Designing a nanobody against a charged, greasy face of a RelE-family toxin

The target is a RelE-family toxin, the toxin half of a bacterial type II toxin-antitoxin system, from Eggerthellaceae. The face used here mixes two kinds of surface. Its helices display several arginines with an aspartate among them, and between these lie greasy side chains and a tyrosine. Beside the helices runs a strand that alternates polar and greasy residues. A binder therefore has to answer charge in some places and cover oily surface in others, often with neighboring side chains. The starting point was a nanobody, a single antibody domain that usually binds through three loops, CDR1, CDR2 and CDR3. Every structure and every binding effect described here was computed, and none was measured in a laboratory.

Target sequence: MGFKLQLEKNFVKHYRKLTAVERGMVDDKLRILARDPWHPSLRTKRIQGTGEFEVSVNMDIRMAIVFEGDKLIIMLDIDHHDKLLRRRSSR

Starting nanobody: QVQLVESGGGLVQAGGSLRLSCAASGFTFPILIVYWYRQAPGKEREWVAAIFWDTGTTEYADSVKGRFTISRDNAKNTVYLQMNSLKPEDTAVYYCYVLSRGVYWGQGTQVTVSA

Here is the predicted structure of the unmutated complex.
């Protein structure tokens, strides 16, 4: 009872630029996300004006996601908070 | 159909060695990174070692540096964790974790290090 995660190109590209410590934090959150996207530690919230959601990795790093049905989460992007929001904000 | 088959766990005395294997099959997209994680009873899962598939670059947690070695056999799509100088604190279930277009976890293999 959980979600399959599908990683998009921008997610992979930016994930690889993170430090080893940061990637470890991301991987832990991905494991939690796949089981329960609404787990309190994720602080999942809608990106205003979009169908996308922001998930917190730590105080700075965020992931952008979209749900596809009730079994799949598309991992759209990951970056530091300000950069991610600039790329994902509604126009 | 993606499959991850972990093996090589067991019971060993402190100071001993074990070699874990993670055989990966059924991937239609390139494997990007393979990790070993471990989880001791009553503790959070922690990363142990990583290997980047394209470059062969390796990374290790400080707690295992110099004792554990991650390696790969590209022809077999298999990743190994050579664990030397084992300590009771290394007792855990060890998981293979593969990042590709998706994320995949193995079922784990038990490693028990007796004092």
């Amino acid at each position: 009872m959980g979600f399959k995660l599908q990683l998009e190109k921008n997610f992979v590209k930016h994930y690889r630029k993170l430090t080893a410590v940061e990637r470890g934090m991301v991987d832990d959150k991905l494991r939690i996300l796949a089981r329960d996207p609404w787990h309190p530690s994720l602080r999942t919230k809608r990106i205003q004006g979009t169908g996308e959601f922001e998930v917190s990795v730590n105080m700075d790093i965020r992931m952008a996601i979209v749900f596809e049905g009730d079994k799949l989460i598309i991992m759209l992007d990951i970056d530091h908070h300000d950069k991610l929001l600039r790329r994902r904000s509604s126009r | 159909q993606v499959q991850l088959v972990e093996s090589g766990g067991g019971l060993v005395q402190a100071g001993g060695s074990l070699r874990l294997s993670c055989a990966a099959s059924g991937f239609t997209f390139p494997i990007l990174i393979v990790y070993w994680y471990r989880q001791a009873p009553g503790k959070e899962r922690e990363w142990v070692a990583a290997i980047f598939w394209d470059t062969g670059t390796t990374e290790y947690a400080d707690s295992v540096k110099g004792r554990f070695t991650i390696s790969r056999d590209n022809a077999k799509n298999t990743v190994y964790l050579q664990m030397n100088s084992l300590k009771p604190e290394d007792t855990a279930v060890y998981y293979c974790y593969v990042l590709s277009r998706g994320v995949y976890w193995g079922q784990g293999t038990q490693v028990t290090v007796s004092a």

Residues are numbered sequentially along each chain. In the starting model, the binder's CDR2 faced the target's Arg16 and Arg23: Phe52 packed against both, Asp54 formed a salt bridge with Arg16, and Glu59 formed one with Arg23. From CDR1, Leu32 covered Val12, Ile33 covered Tyr15, and Tyr35 hydrogen-bonded to Tyr15 and Asp27. CDR3 reached Asp27 through Tyr97 and ran along the strand through Leu99, Arg101 and Val103. Each variant below is compared with the parent sequence, meaning the best design up to that point.

1. The first variant carried p.Phe52Gln, in CDR2. It scored below the parent sequence, which stayed as it was. Phe52 had packed on the target's Arg16 and Arg23, while the model could not place Gln52 with confidence. A likely reason is that glutamine lacks the flat aromatic ring that can stack against arginine.

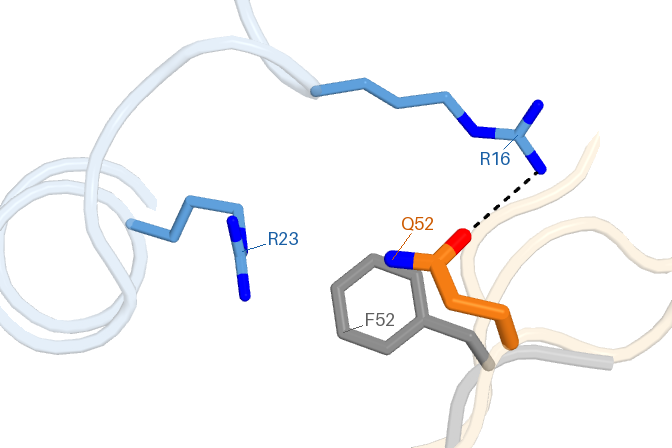
Close-up of p.Phe52Gln, with the old side chain in gray, the new one in orange and the target's Arg16 and Arg23 in blue. Each close-up shows one of several predicted models, with close polar atoms joined by dashes; the discussion ignores those that don't recur across predictions.

2. Next came p.Asp54Asn, also in CDR2. The change was predicted to destabilize the complex, so it was dropped. Asp54 had formed a salt bridge with the target's Arg16. Asparagine is nearly the same size but carries no charge, and its position was uncertain in the model. The missing negative charge probably accounts for the drop.

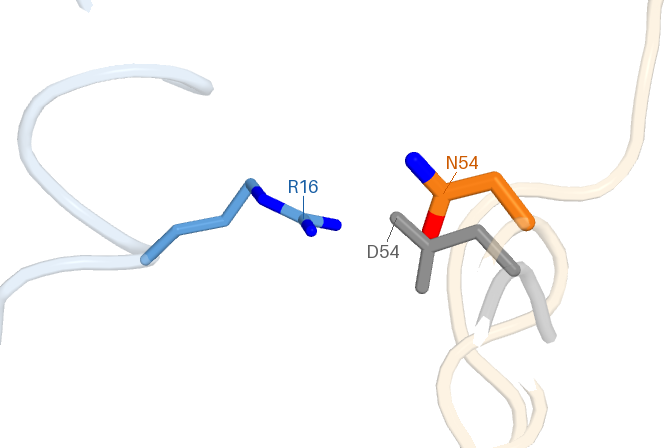
Close-up of p.Asp54Asn beside the target's Arg16.

3. In CDR3, p.Tyr97Gln was tried. It was predicted to be harmless, scoring about level with the parent sequence, and it was not carried forward. Tyr97 had hydrogen-bonded to the target's Asp27 and packed on it; Gln97 made only slight contact there. Elsewhere, the binder's Arg101 lost its salt bridge with the target's Glu8. These losses would suggest a poorer score, so the contacts do not explain the tie.

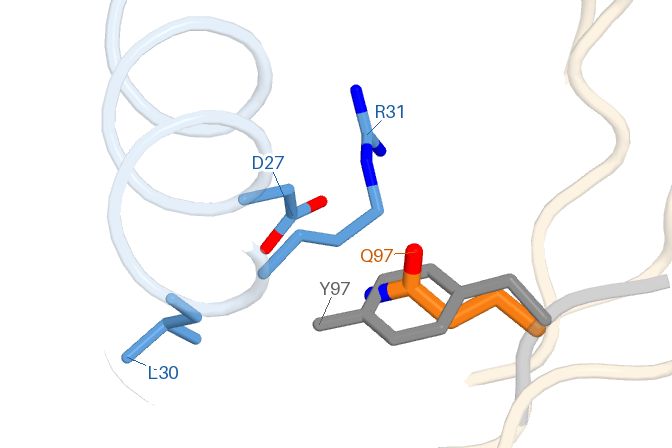
Close-up of p.Tyr97Gln with the target's Asp27, Leu30 and Arg31.

4. The following variant, p.Glu59Val, altered the far end of CDR2. It was predicted to be strongly harmful, and the parent sequence was kept. Glu59 had paired with the target's Arg23 in a salt bridge. Valine is uncharged and greasy, and the model gave it no reliable placement. It presumably left the arginine without its acidic partner.

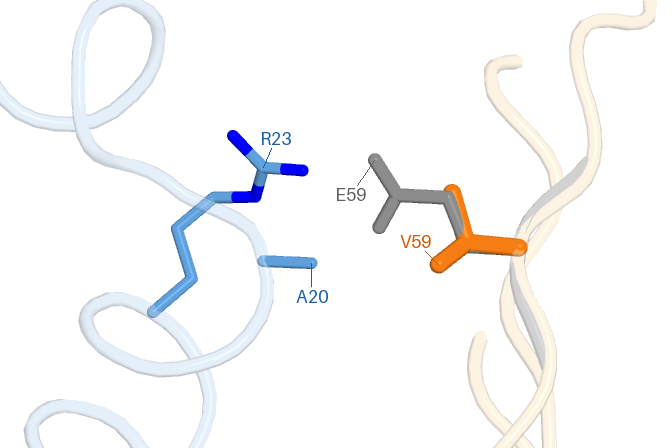
Close-up of p.Glu59Val, laid onto the pose of the earlier design, with the target's Ala20 and Arg23.

5. Back in CDR3, p.Arg101Tyr replaced a long positive side chain with an aromatic one. This variant scored above the parent sequence and took its place. Arg101 had packed on the target's Gln6 and formed a salt bridge with Glu8. Tyr101 gave up both and packed on Lys9 and Val12 instead, while the backbone hydrogen bond with Leu7 remained. The binder's Tyr35 also lost its packing on Asp27. One plausible gain is that an uncharged ring sits more easily than an arginine beside a lysine.

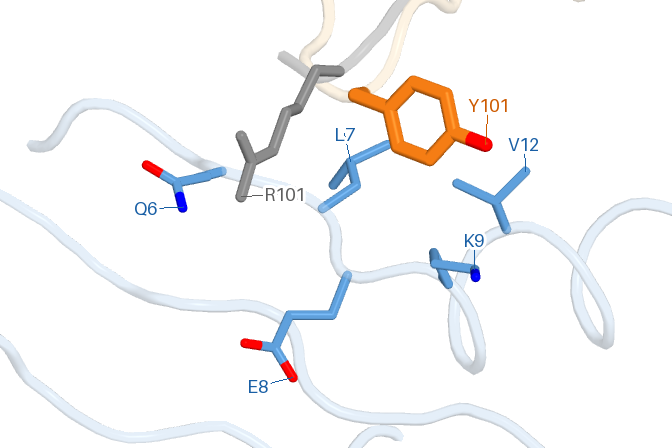
Close-up of p.Arg101Tyr with the target's Gln6, Leu7, Glu8, Lys9 and Val12.

6. Position 97 was then revisited with p.Tyr97Ile. The change was predicted to be harmful and was set aside. Tyr97 had both hydrogen-bonded to and packed on the target's Asp27, whereas the modelled position of Ile97 was not trustworthy. Isoleucine has no polar group to offer an aspartate, which may be why it fell behind when glutamine, a polar residue, had held level.

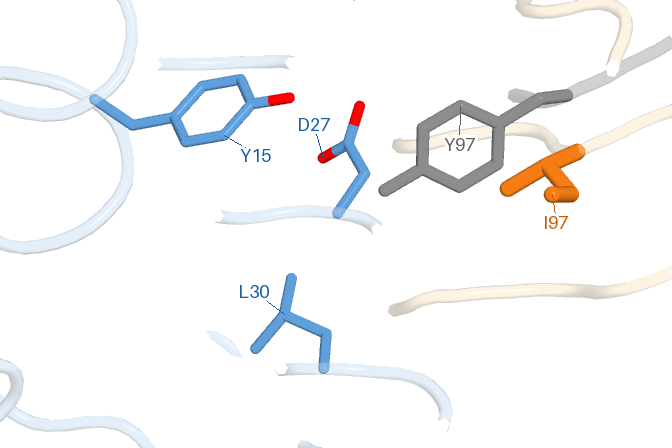
Close-up of p.Tyr97Ile with the target's Tyr15, Asp27 and Leu30.

7. The next variant, p.Gly102Tyr, put a large side chain where CDR3 had none. It was predicted to stabilize the complex and became the new parent sequence. Gly102 had only brushed the target's Leu5 and Leu7; Tyr102 packed on Lys4 and Gln6. Next to it, Tyr101 moved off Lys9 and Val12 and instead packed on and hydrogen-bonded to Gln6. Tyr35 gained packing on Tyr15. The added aromatic surface along the strand is a reasonable explanation.

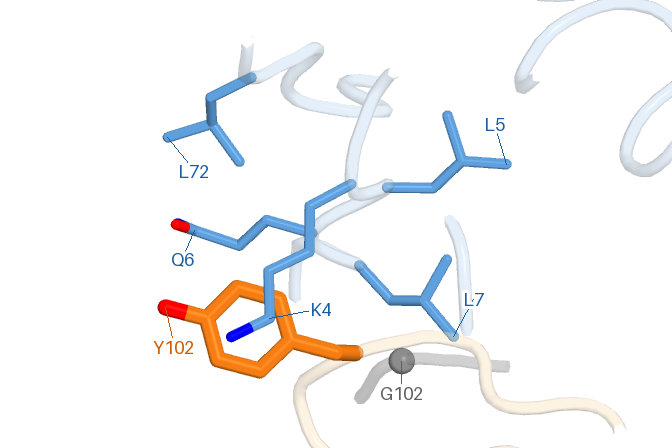
Close-up of p.Gly102Tyr with the target's Lys4, Leu5, Gln6, Leu7 and Leu72.

8. With two neighboring tyrosines now in CDR3, p.Tyr101Ile tested the first of them. It scored below the parent sequence and was not kept. Tyr101 had packed on the target's Gln6 and hydrogen-bonded to it. Ile101 kept only the backbone hydrogen bond with Leu7. Isoleucine cannot hydrogen-bond through its side chain, which probably cost it the polar partner.

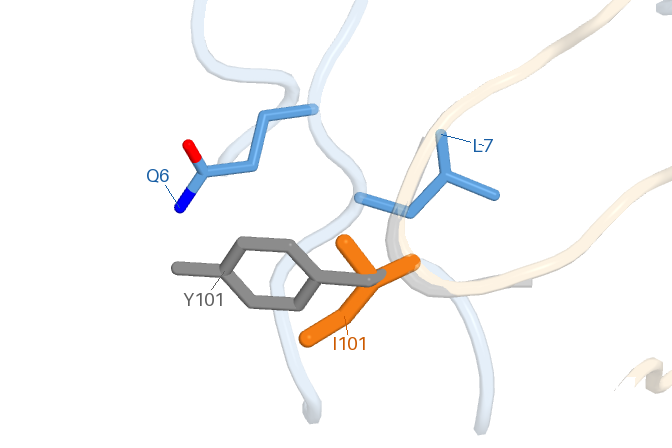
Close-up of p.Tyr101Ile with the target's Gln6 and Leu7.

9. At position 52 in CDR2, p.Phe52His exchanged one aromatic ring for a smaller, more polar one. The change was predicted to be harmful, and phenylalanine stayed. Phe52 had packed on the target's Arg16, while His52 made only glancing contact with Arg16 and Arg23. Tyr35 lost its packing on Tyr15, and the binder's Glu44 came close to the target's Asp28, a pairing of like charges. Histidine's polarity, and any positive charge it picks up, would suit an arginine-rich surface poorly.

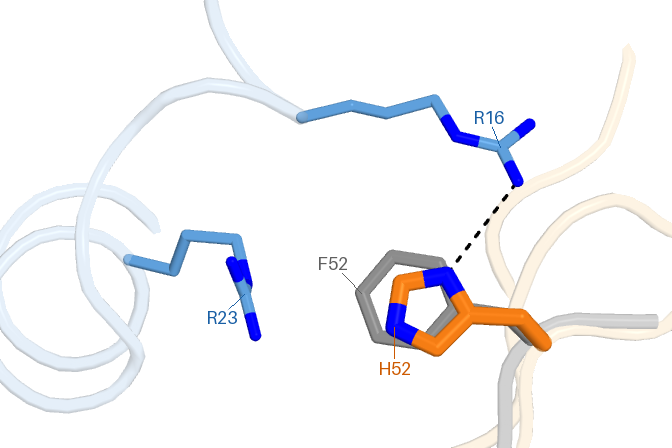
Close-up of p.Phe52His with the target's Arg16 and Arg23.

10. The variant p.Asp54Gly removed a CDR2 side chain altogether. It scored far below the parent sequence, so Asp54 was retained. The aspartate had formed a salt bridge with the target's Arg16; glycine has nothing with which to replace it, and its placement in the model was doubtful. As with asparagine at this position, the lost negative charge is the likeliest cause.

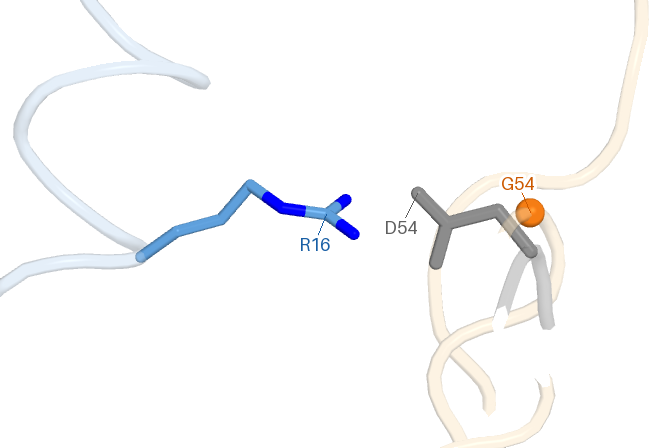
Close-up of p.Asp54Gly beside the target's Arg16.

11. In CDR3, p.Ser100Trp swapped a small residue for the bulkiest one. This was predicted to destabilize the complex, and the parent sequence stood. Neither Ser100 nor Trp100 did more than graze the target's Leu7. The differences lay elsewhere in the binder: Leu32 gained packing on Arg16 and Tyr35 a hydrogen bond to Asp27, but Ile33 and Tyr35 both lost their packing on Tyr15, and Tyr37 lost its packing on Asp27. The tryptophan's bulk may have disturbed its neighbors without earning contact of its own.

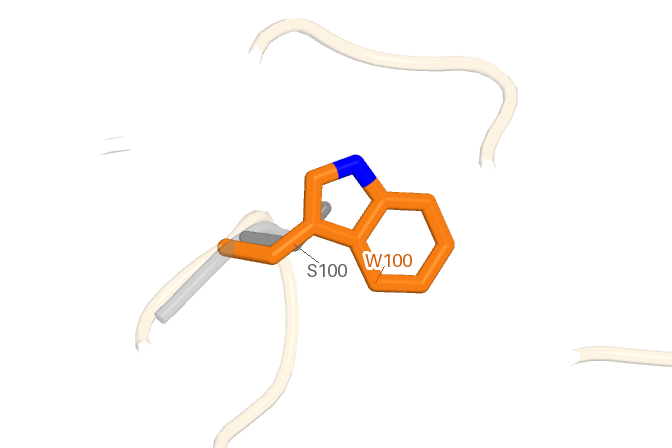
Close-up of p.Ser100Trp, where no target residue is close enough to be drawn.

12. Position 54 was tested again with p.Asp54Leu, which filled the site with a greasy side chain. It was predicted to be strongly harmful and was rejected. The salt bridge between Asp54 and the target's Arg16 had no counterpart, and Leu54 could not be positioned confidently. Leucine has bulk but no charge, so size alone does not seem to satisfy this arginine.

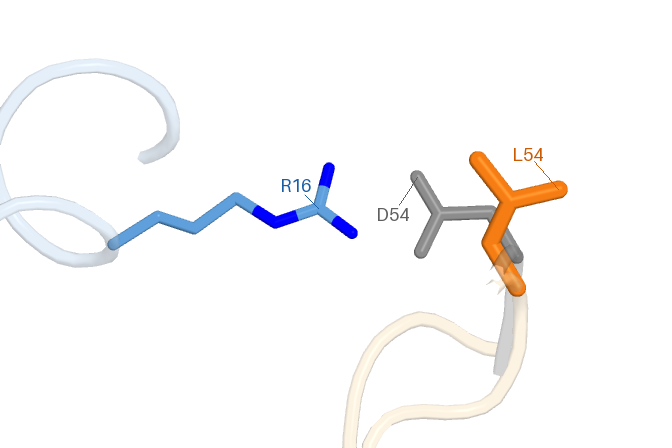
Close-up of p.Asp54Leu beside the target's Arg16.

13. The second CDR3 tyrosine was then altered by p.Tyr102Asn. The variant scored far below the parent sequence, and Tyr102 was kept. Tyr102 had packed on the target's Lys4 and Gln6. The side chain of Asn102 instead hydrogen-bonded to the backbone of Leu5. Around it, Tyr101 lost its packing on and hydrogen bond to Gln6, picking up Val12, and Val103 lost its backbone hydrogen bond with Leu5. A small polar side chain probably could not replace the tyrosine's broad surface.

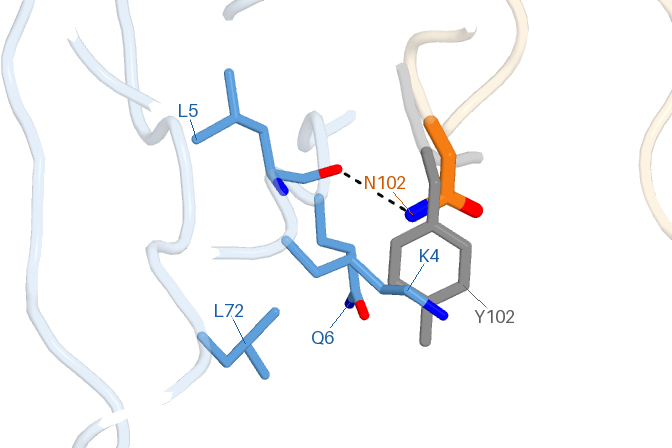
Close-up of p.Tyr102Asn with the target's Lys4, Leu5, Gln6 and Leu72.

14. Another CDR2 variant, p.Phe52Leu, kept the greasy character of position 52 but not the ring. It was predicted to be strongly harmful, leaving the parent sequence unchanged. Phe52 had packed on the target's Arg16, and Leu52 held no lasting contact with the target. Greasiness without aromaticity thus appears insufficient beside this arginine.

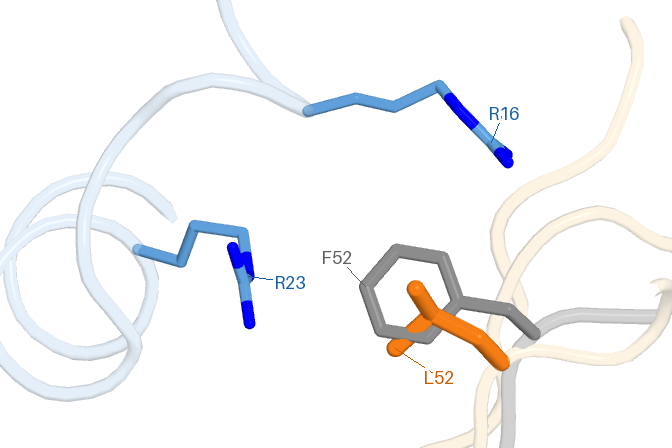
Close-up of p.Phe52Leu with the target's Arg16 and Arg23.

15. Near the end of CDR3, p.Tyr104His was tried. It was predicted to be harmful and went no further. Tyr104 had made only marginal contact with the target's Lys4, and His104 made none that persisted. Tyr35 even gained a hydrogen bond to Asp27. So small a loss at the interface does not explain the poorer score.

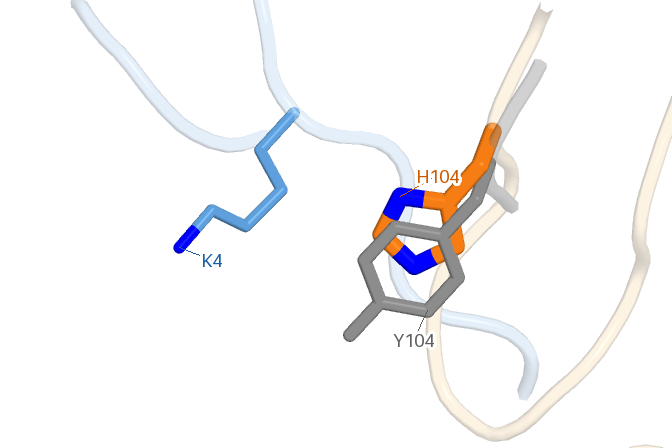
Close-up of p.Tyr104His beside the target's Lys4.

16. The change p.Phe52Gln returned, this time in a parent sequence that carried Tyr101 and Tyr102. It scored far below that parent, and Phe52 remained. Packing on the target's Arg16 gave way to no stable contact at all. The likely reason is unchanged: glutamine is polar and has no ring to lay against the arginine.

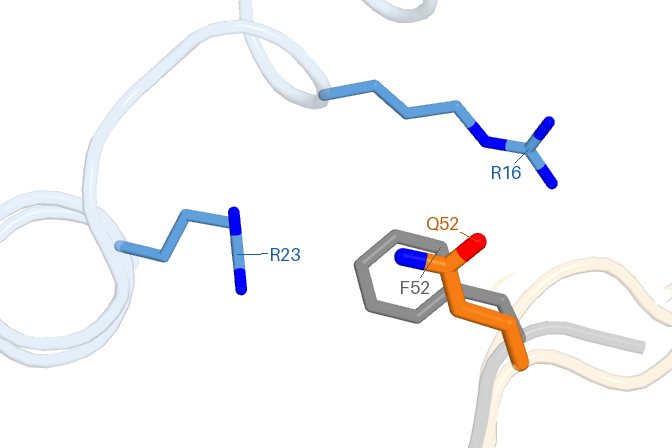
Close-up of p.Phe52Gln in the later design, with the target's Arg16 and Arg23.

17. At position 101, p.Tyr101Trp exchanged one aromatic residue for a larger one. The variant was predicted to destabilize the complex and was discarded. Tyr101 had packed on and hydrogen-bonded to the target's Gln6; Trp101 kept only the backbone hydrogen bond with Leu7. Tyr102 gained a hydrogen bond to Gln6, evidently without making up the difference. Tryptophan's larger size may fit less well here.

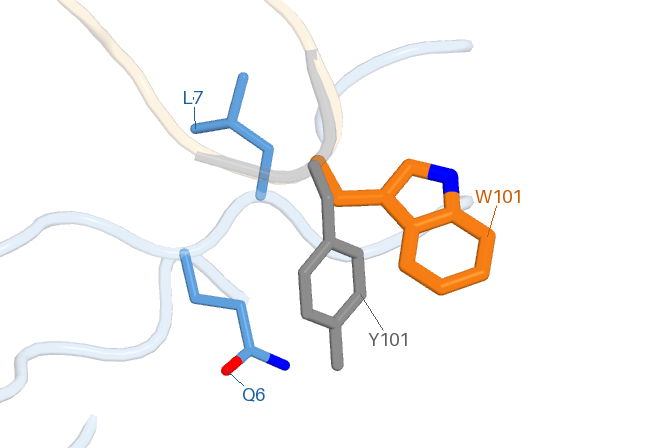
Close-up of p.Tyr101Trp with the target's Gln6 and Leu7.

18. The neighboring change p.Tyr102Leu followed. It was predicted to be strongly harmful, so tyrosine stayed at 102. Yet Leu102 still packed on the target's Lys4 and Gln6, just as Tyr102 had. The listed contacts therefore do not account for the fall, although the loss of the aromatic ring may contribute.

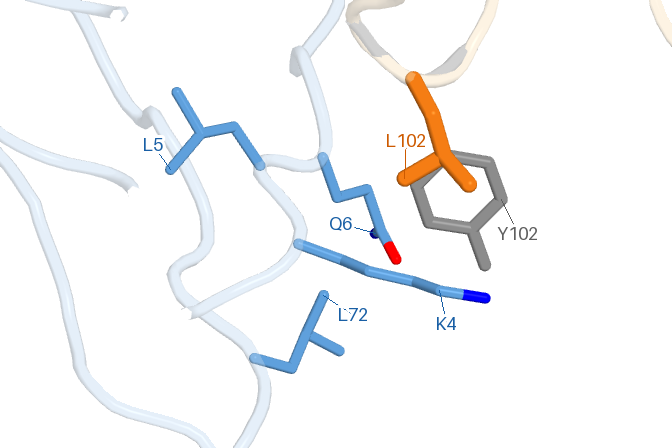
Close-up of p.Tyr102Leu with the target's Lys4, Leu5, Gln6 and Leu72.

19. Finally, p.Leu32Asp placed an acid in CDR1. It was predicted to be helpful, scored above the parent sequence and was carried forward. Leu32 had packed on the target's greasy Val12. Asp32 gave that up and formed a salt bridge with Arg16, the same arginine that Asp54 engages from CDR2. A second negative charge near this arginine plausibly outweighed the lost greasy contact.

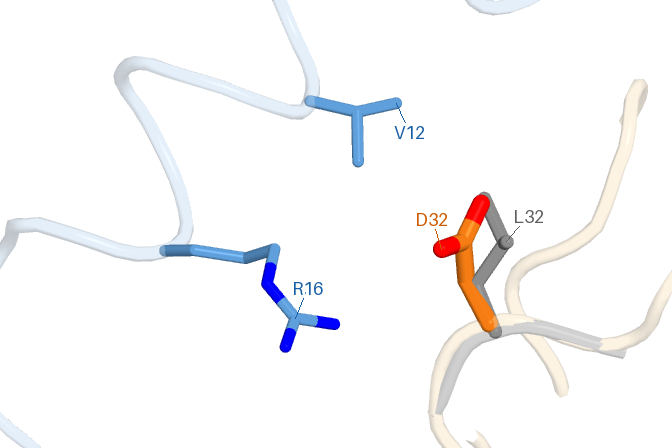
Close-up of p.Leu32Asp with the target's Val12 and Arg16.

The overall best design was therefore the last parent sequence, which combines p.Arg101Tyr, p.Gly102Tyr and p.Leu32Asp. It scored far above the starting nanobody, though confidence in its modelled interface is only moderate.

Final nanobody: QVQLVESGGGLVQAGGSLRLSCAASGFTFPIDIVYWYRQAPGKEREWVAAIFWDTGTTEYADSVKGRFTISRDNAKNTVYLQMNSLKPEDTAVYYCYVLSYYVYWGQGTQVTVSA

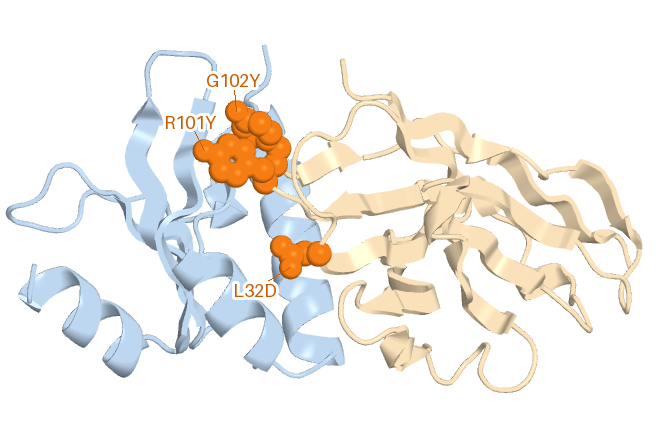
The whole final complex, with the target in pale blue, the binder in pale orange and the side chains that differ from the start shown as orange spheres.

What this target wants from a binder, as far as the predictions go, is acid and aromatic surface at its arginines and tyrosine along its strand. For Arg16, they favor a negative charge at position 54, where asparagine, glycine and leucine all fell short, and another at position 32. They also favor phenylalanine at 52, since glutamine, histidine and leucine each did worse. For Arg23, they favor keeping Glu59, though valine was the only alternative tried.

Along the strand, tyrosine is favored at both 101 and 102. At 101 it outscored arginine, isoleucine and tryptophan, and at 102 glycine, asparagine and leucine, although the contacts do not fully explain leucine's failure. Opposite Asp27, position 97 seems to need a polar side chain: glutamine matched tyrosine, but isoleucine did not. Tyr35, Tyr37, Leu99, Val103 and Trp105 also touch the target in the final model, but they were never varied, so their importance is untested.

The predictions advise against uncharged residues at 54 and 59, non-aromatic ones at 52, and a bulky tryptophan at 100. Histidine at 104 also did poorly, for reasons that remain unclear.